The target is a TF-B3 domain-containing protein from Dendrobium.

Target sequence: MNGEWVLVAEKMLQASDLNTNQNRLLLRRCDAQKRLLPLLRQSELEAVMNSNGGLNIEISTANCDKVFEVQFKHWGSSKGFIFNGRGWRNLRSHFKEMLTEGNILRFYRFRGDGEREEGRDRKLQMRMVVVPSSEMMKAADILVSFRRKRPSAISAG

Starting minibinder sequence: MFDKKYQKKLKALAKMLKEALKNPGKTPEVVKKAREMAKEYFPGMDEEEGIEIILSIAYFEIKMEQ

The two are predicted to dock like this:
């Protein structure tokens, strides 16, 4: 029983998310409120909602072994939730070629070993996956758009 | 659990995908491998979503190997 991956946030990248002067990813409110906040212990929730520095969480990708310590924070005046901090800046810089406007970021948590049973355990950990924009996925649309609607009619016009 | 075995499979898949992007006749082999990896490394995920995720990861693996 190895566990399973659960989607906890999804965002189509916009120009403001890639602006180096703003240095933040603005999350959808529904993702933050319905999927991320319920994963937090009470002290962690207080850090997100009330701490100046927010909550440090760990984000990695399936493409490398690097782990980025990113801040997760409620931005009170805007009523939004963001990922920010030096870890987000470093992540964005490291994956600059993957992080372009229109690509979709999906954040998954692994349910299993990372169930976060006690306070002596690990920080909240998530895996980020970048899904290419439709323009970048022309060939991937052929590969992934696995449509059996025309199984043997490929040669038919 | 993305261990050394996963990394080897991912690099192999990325190489296959790079070739299939130039030679569409290689597409069925790539999709079959991606499906196998999706079942192994993203258990519980919808099959088509898992294939999409694996191929997305492989696509960017090509980009990052430069």
């Amino acid at each position: 029983m190895n566990g399973e991956w659960v989607l906890v946030a999804e965002k189509m990248l916009q120009a403001s998310d890639l602006n180096t002067n703003q240095n933040r990813l603005l999350l959808r409110r529904c993702d933050a409120q319905k999927r991320l906040l319920p994963l937090l212990r009470q002290s962690e929730l207080e850090a997100v909602m009330n701490s100046n520095g927010g909550l440090n969480i760990e984000i990695s990708t399936a493409n490398c072994d690097k782990v980025f310590e990113v801040q997760f924070k409620h931005w009170g005046s805007s009523k939004g939730f963001i990922f920010n901090g030096r870890g987000w800046r470093n992540l964005r810089s490291h994956f600059k070629e993957m992080l372009t406007e229109g690509n979709i970021l999906r954040f998954y948590r692994f349910r299993g070993d990372g169930e976060r049973e006690e306070g002596r355990d690990r920080k909240l950990q998530m895996r980020m996956v970048v899904v290419p924009s439709s323009e970048m996925m022309k060939a991937a649309d052929i590969l992934v758009s696995f449509r059996r609607k025309r199984p043997s009619a490929i040669s038919a016009g | 659990m993305f261990d050394k075995k996963y990394q080897k499979k991912l690099k192999a898949l990325a190489k296959m995908l790079k070739e299939a992007l130039k030679n569409p006749g290689k597409t069925p082999e790539v999709v079959k491998k991606a499906r196998e990896m999706a079942k192994e490394y993203f258990p519980g995920m919808d099959e088509e979503e898992g294939i999409e995720i694996i191929l997305s990861i492989a696509y960017f693996e090509i980009k990052m190997e430069q």

All structures here are models, and every statement about binding is a prediction drawn from a modeled interface rather than a measurement.

## Trial 1: binder position 61

Mutating glutamate 61 to arginine, in the binder's third helix, gives a predicted loss. Glu61 hydrogen-bonds to target loop residue Asn63, whereas the longer, positively charged arginine finds no stable partner. Binder Ile57 also loses its backbone hydrogen bond to Asn63, so a looser hold on this loop may be responsible. The starting design is retained.

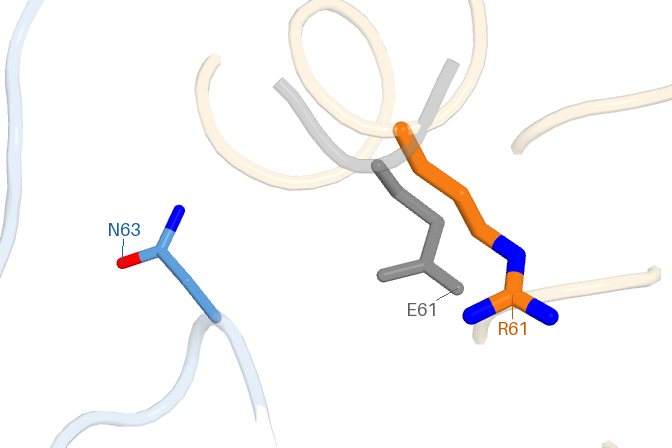
Glutamate 61 to arginine near target Asn63, with the old side chain in gray, the new one in orange and the target in blue. These views use one predicted model apiece and draw its polar contacts as dashes; a bond that most other predictions lack is treated as absent in the text.

## Trial 2: binder positions 27 and 59

With threonine 27 changed to methionine and tyrosine 59 to isoleucine, predicted binding is weaker. Position 27, in the second helix, shifts from target Leu143 to Ile142. In the third helix, Tyr59 lies against target Pro132 and Met136, while isoleucine meets Glu135, Lys138 and Ala139 instead. The salt bridge from binder Glu52 to target Arg106 also disappears. Either mutation could be at fault, and neither is kept.

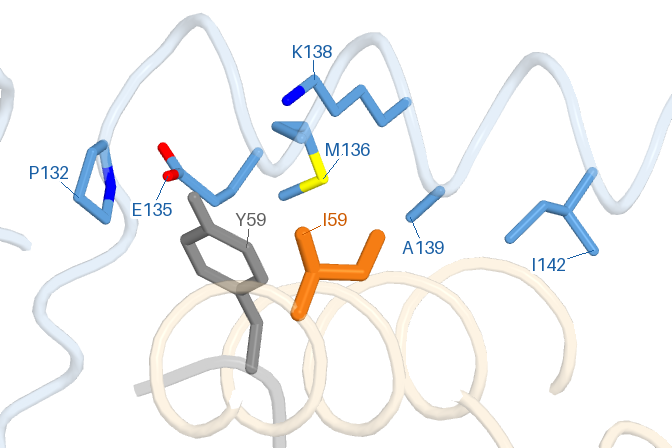
Tyrosine 59 to isoleucine, with target Pro132, Glu135, Met136, Lys138, Ala139 and Ile142.

## Trial 3: binder positions 55 and 56

Leucine 55 to phenylalanine, together with serine 56 to leucine, produces a large predicted loss. In the third helix, Leu55 rests on target Leu143, and Ser56 only grazes target Val130, Val131 and Pro132. The mutant cannot be placed reliably on the target. Both side chains grow, so crowding is a plausible but unconfirmed cause.

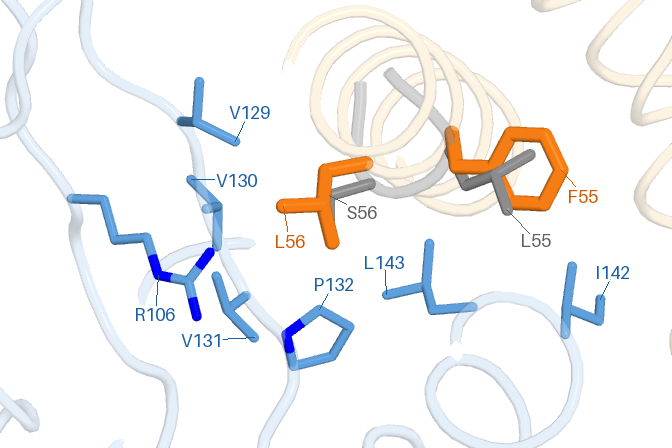
Leucine 55 to phenylalanine and serine 56 to leucine, with target Arg106, Val129 to Pro132, Ile142 and Leu143.

## Trial 4: binder position 60

The phenylalanine 60 to asparagine mutant is predicted to bind more tightly. Phe60, in the third helix, presses against target Met98, Val130 and Pro132. Asparagine keeps the Met98 contact and hydrogen-bonds to the backbone of Val130, while binder Ile57 gains contact with target Val129. A small amide that pairs with this strand's backbone appears to suit the site better than a ring. This becomes the best design so far.

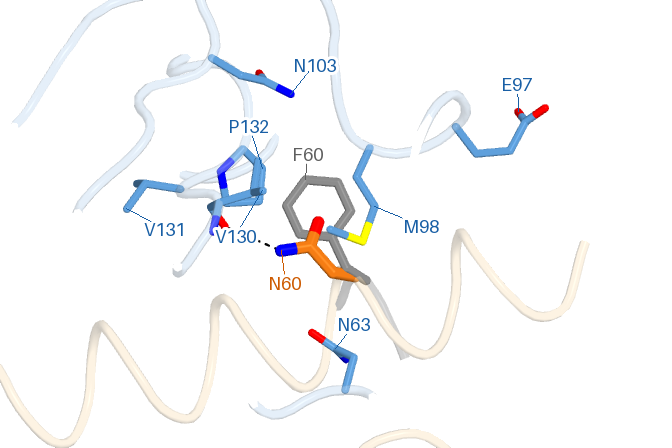
Phenylalanine 60 to asparagine, with target Asn63, Met98, Asn103, Val130 and Pro132.

## Trial 5: binder positions 6 and 52

Combining tyrosine 6 to glycine with glutamate 52 to aspartate makes predicted binding much weaker. Tyr6, in the first helix, contacts target Ala62 and hydrogen-bonds to its backbone. Glycine does neither, although binder Gln7 picks up a bond to that backbone. In the third helix, aspartate keeps the charge of Glu52 but loses the salt bridge to target Arg106, probably because it is shorter. The two effects cannot be separated.

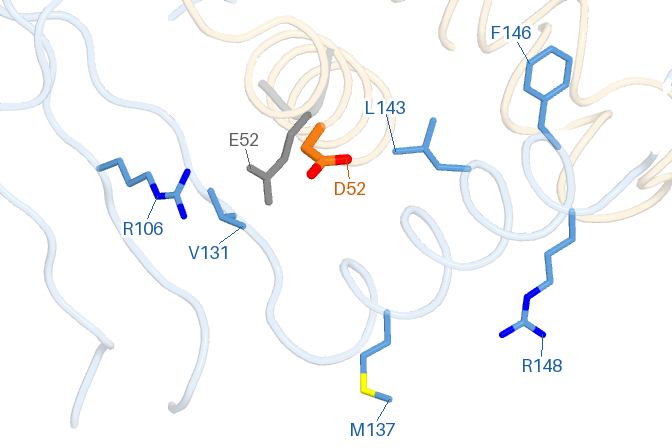
Glutamate 52 to aspartate, with target Arg106, Leu143 and Phe146.

## Trial 6: binder positions 42 and 51

A design carrying phenylalanine 42 to methionine and isoleucine 51 to methionine underperforms in silico. Loop position 42 still meets target Trp5, but without ring-to-ring packing. In the third helix, Ile51 sits against target Phe146, a contact that methionine does not maintain. Binder Ile57 also leaves target Val129. The flexible methionines may fit these aromatic residues less snugly.

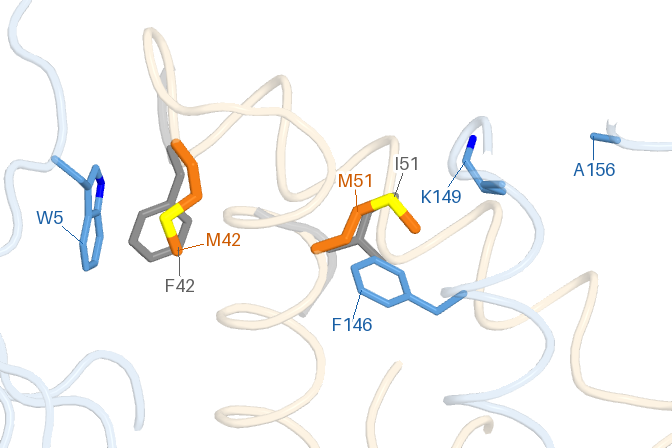
Phenylalanine 42 and isoleucine 51 each changed to methionine, with target Trp5, Phe146 and Lys149.

## Trial 7: binder positions 31 and 52

Valine 31 to isoleucine and glutamate 52 to glutamine together yield a predicted loss. In the second helix, isoleucine reaches target Leu143 and Phe146, where valine has no consistent contact in the best design so far. Gln52, however, offers target Arg106 only a neutral hydrogen bond in place of a salt bridge. The lost charge may outweigh the added packing.

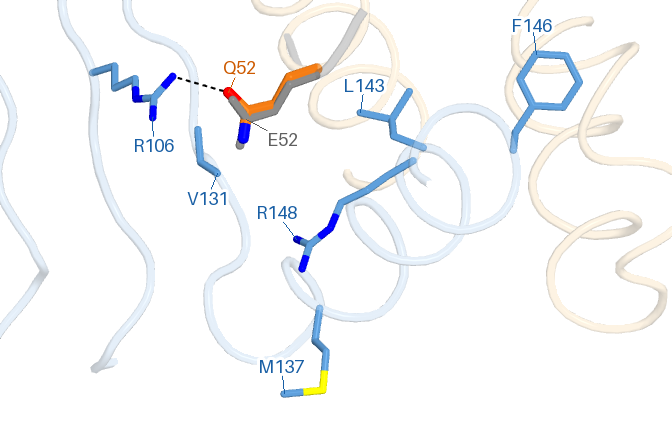
Glutamate 52 to glutamine, with target Arg106, Leu143 and Phe146.

## Trial 8: binder positions 7 and 61

Changing glutamine 7 to lysine and glutamate 61 to glutamine brings a predicted gain. Gln7 only brushes the target loop from Ala62 to Cys64, and lysine makes no lasting contact. Gln61 preserves the hydrogen bond to target Asn63, which thus needs no charge. Nearby, binder Phe2 moves onto target Asn63 and Cys64, and binder Met1 replaces it at target Arg127. This repacking may help, but neither mutation can be credited alone. Both are carried forward.

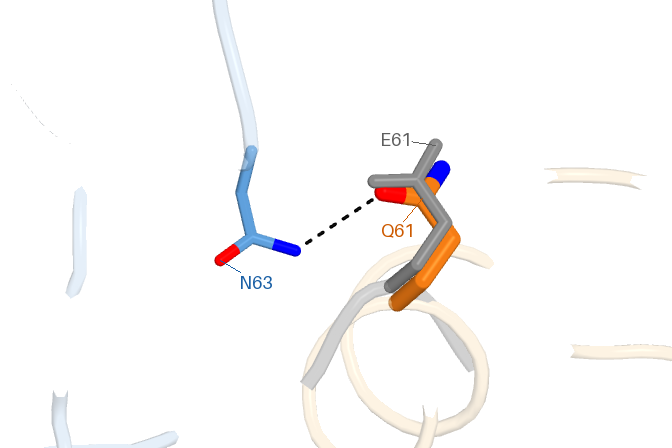
Glutamate 61 to glutamine, with target Asn63.

## Trial 9: binder positions 6 and 52

With tyrosine 6 mutated to asparagine and glutamate 52 to lysine, the design is predicted to bind more weakly. Asn6 gives up the tyrosine's hold on target Ala62 and merely skims Asn63. Glu52 by now forms salt bridges with target Arg106 and Arg147, which would be expected to repel a lysine. The binder adopts a different pose, in which Lys52 pairs with target Asp141 and touches Val144, apparently without making up for the lost interactions.

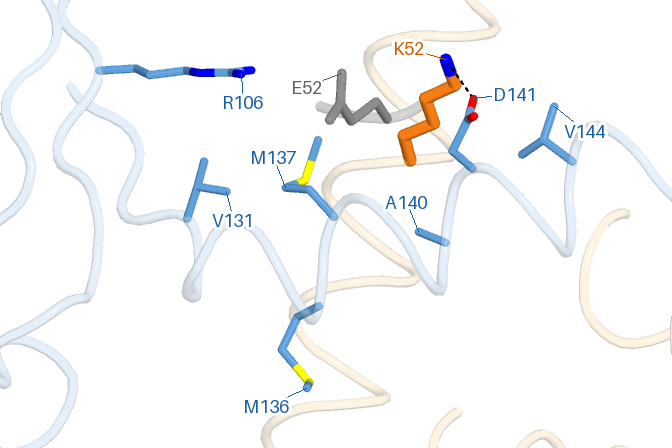
Glutamate 52 to lysine, with target Arg106, Asp141 and Val144.

## Trial 10: binder positions 48 and 49

Predicted binding weakens when glutamate 48 becomes leucine and glutamate 49 becomes alanine, both in the third helix. Glu48 lies at the fringe of target Arg147 and Lys149, and leucine packs more closely, against Phe146 and Arg147. Alanine, though, loses the hydrogen bond and packing that Glu49 makes with target Tyr108. That loss, or the removal of negative charge beside a basic surface, could explain the result.

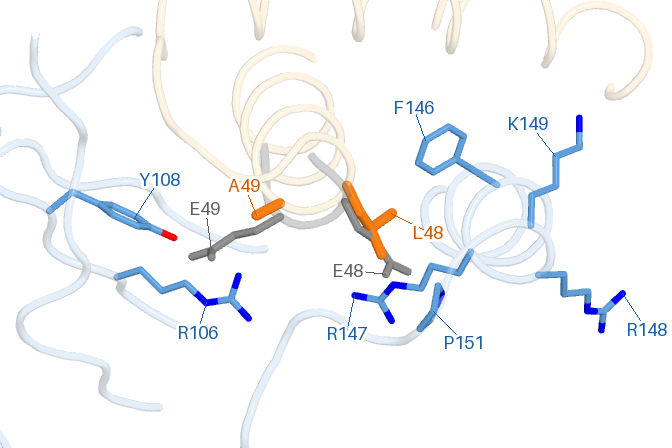
Glutamate 48 to leucine and glutamate 49 to alanine, with target Tyr108, Phe146, Arg147 and Lys149.

## Trial 11: binder position 55

Leucine 55 to methionine leaves predicted binding essentially unchanged. Both side chains rest on target Leu143, suggesting that either of these similarly sized hydrophobic residues serves. Leucine is retained.

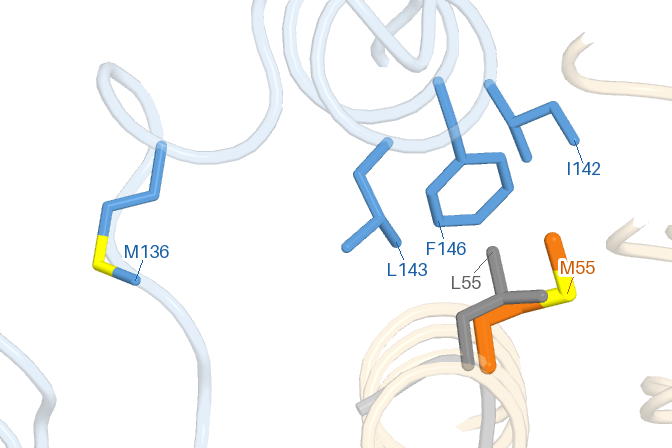
Leucine 55 to methionine, with target Met136, Ile142, Leu143 and Phe146.

## Trial 12: binder positions 21 and 62

The pairing of leucine 21 to methionine with isoleucine 62 to valine is about neutral in silico. Position 21, in the first helix, trades target Ala139 for the adjacent Ala140, a similar small nonpolar surface. Position 62 has no persistent target contact in either form. Neither mutation is adopted.

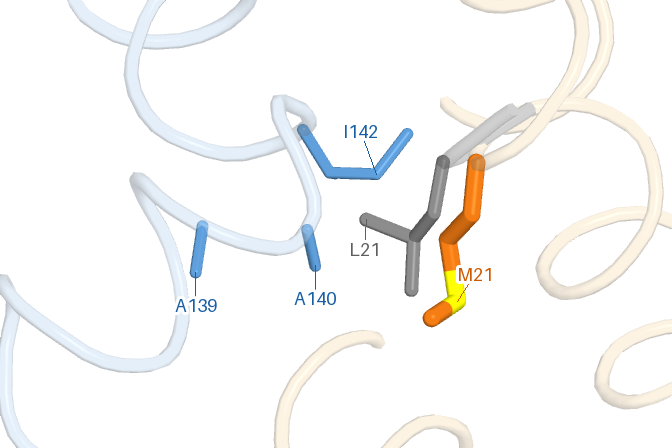
Leucine 21 to methionine, with target Ala139, Ala140 and Ile142.

## Trial 13: binder positions 53 and 63

A variant with isoleucine 53 to alanine and lysine 63 to leucine, both in the third helix, outperforms the best design so far in silico. Ile53 contacts target Tyr108 and Val129; alanine keeps only Val129, which binder Phe42 now also reaches. Leu63 lightly touches target Glu97 and Met136, where lysine has no stable contact. Less bulk at position 53 may let the binder settle against the target's strands, but the mutations are not tested separately. Both are carried forward.

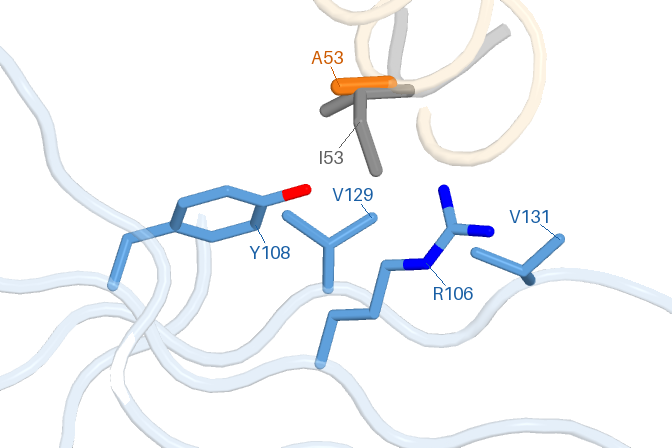
Isoleucine 53 to alanine, with target Arg106, Tyr108, Val129 and Val131.

## Trial 14: binder position 60

Asparagine 60 to tyrosine results in a predicted loss. Tyrosine covers target Met98, Val130 and Pro132, as phenylalanine does in the starting design, and hydrogen-bonds to target Asn103. However, the bond to the Val130 backbone is gone, as is the one from binder Gln61 to target Asn63. Both aromatic residues therefore trail asparagine, suggesting that the backbone bond is worth more here than broader packing.

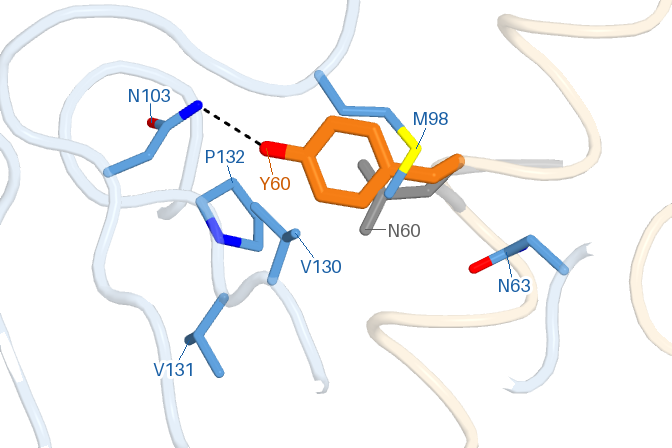
Asparagine 60 to tyrosine, with target Asn63, Met98, Asn103, Val130 and Pro132.

## Trial 15: binder position 21

On its own, leucine 21 to methionine makes no appreciable difference to predicted binding. Both residues contact target Ala140, and binder Met1 leaves target Arg127 at no evident cost. The position seems to accept either side chain, and leucine stays.

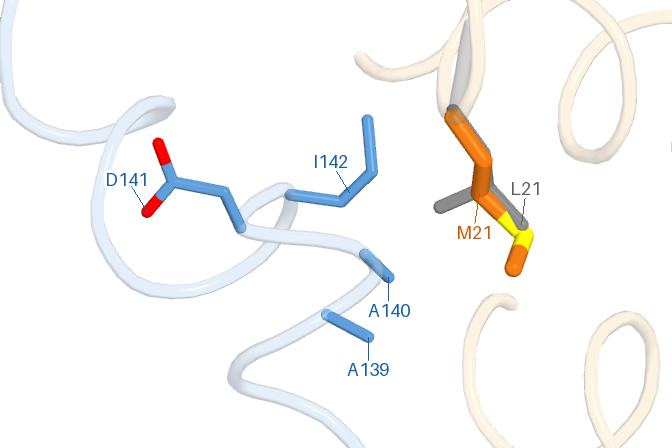
Leucine 21 to methionine, with target Ala139 to Ile142.

## Trial 16: binder positions 21 and 42

Introducing leucine 21 to phenylalanine and phenylalanine 42 to isoleucine weakens predicted binding. Position 21 stays on target Ala140. Phe42 spans target Trp5, Arg127 and Val129, but isoleucine reaches only Trp5. The flanking binder residues also lose backbone hydrogen bonds, Tyr41 to target Arg127 and Pro43 to target Trp5. The ring at position 42 may hold this loop in place, although a cost from Phe21 cannot be excluded.

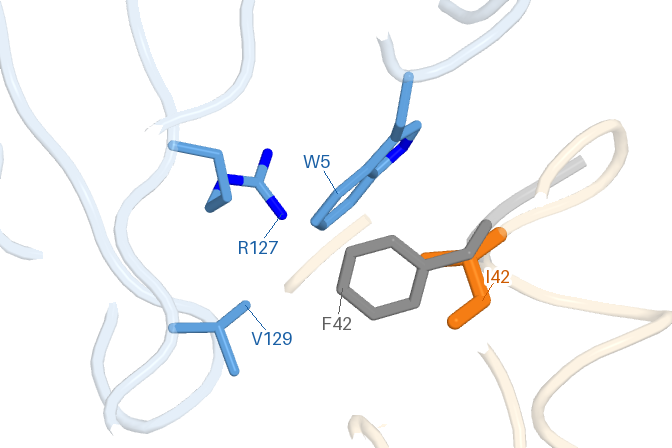
Phenylalanine 42 to isoleucine, with target Trp5, Arg127 and Val129.

## Trial 17: binder positions 43 and 57

After mutation of proline 43 to glutamate and isoleucine 57 to phenylalanine, the design is predicted to bind far more weakly. Pro43 lies against target Trp5, their backbones joined by a hydrogen bond. Ile57 fits against target Ala62 and Val129, and its backbone bonds to Asn63. The mutant has no dependable modeled pose, so a loosened loop and an oversized ring are only possible explanations.

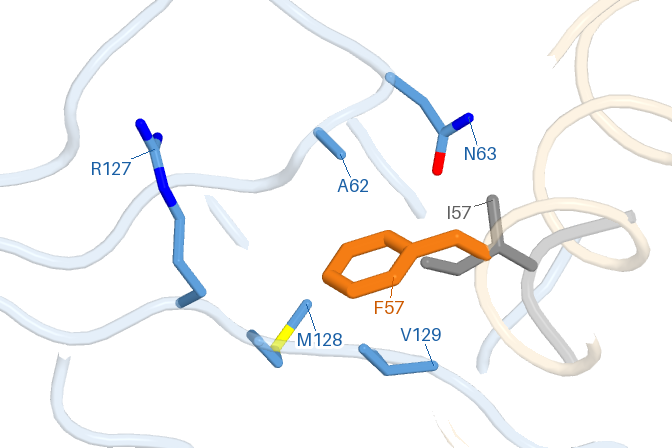
Isoleucine 57 to phenylalanine, with target Ala62, Asn63, Arg127, Met128 and Val129.

## Final design

The best design overall comes from trial 13. It carries glutamine 7 to lysine, isoleucine 53 to alanine, phenylalanine 60 to asparagine, glutamate 61 to glutamine and lysine 63 to leucine. Its interface is modeled with confidence, and it is predicted to bind far more tightly than the starting design.

Final sequence: MFDKKYKKKLKALAKMLKEALKNPGKTPEVVKKAREMAKEYFPGMDEEEGIEAILSIAYNQILMEQ

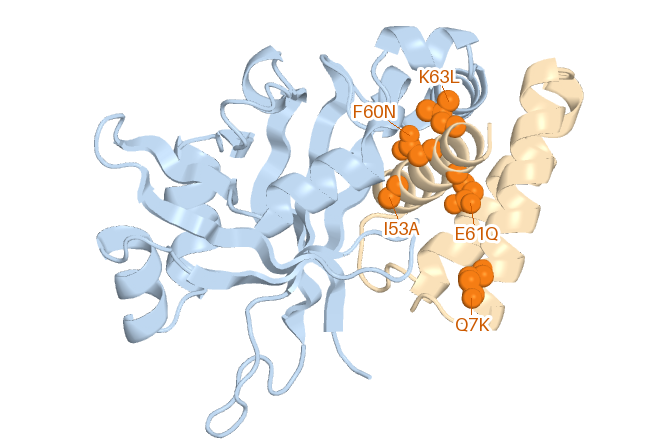
The final complex, with the target in pale blue, the binder in pale orange and side chains that differ from the start as orange spheres.

## What the predictions favor

The binder's third helix carries much of the interface. The clearest preferences are asparagine rather than an aromatic ring at position 60, bonding to the target's Val130 backbone, and glutamine or glutamate rather than arginine at 61, bonding to target Asn63.

Evidence from paired mutations is less direct. It favors glutamate at binder position 52 for target Arg106 and Arg147, and at 49 for target Tyr108. Alanine at 53, alongside leucine at 63, suits the contact with target Val129. Outside this helix, the models favor binder Tyr6 against target Ala62, and binder Phe42 and Pro43 against target Trp5.

Nonpolar side chains cover the target helix bearing Ala140, Leu143 and Phe146, with isoleucine at binder position 51 and either leucine or methionine at 21 and 55. The predictions argue against shortening, neutralizing or reversing the charged side chain at 52, replacing the rings at 6 and 42, and adding bulk at 55 to 57, although each of these changes is tested only in combination with another.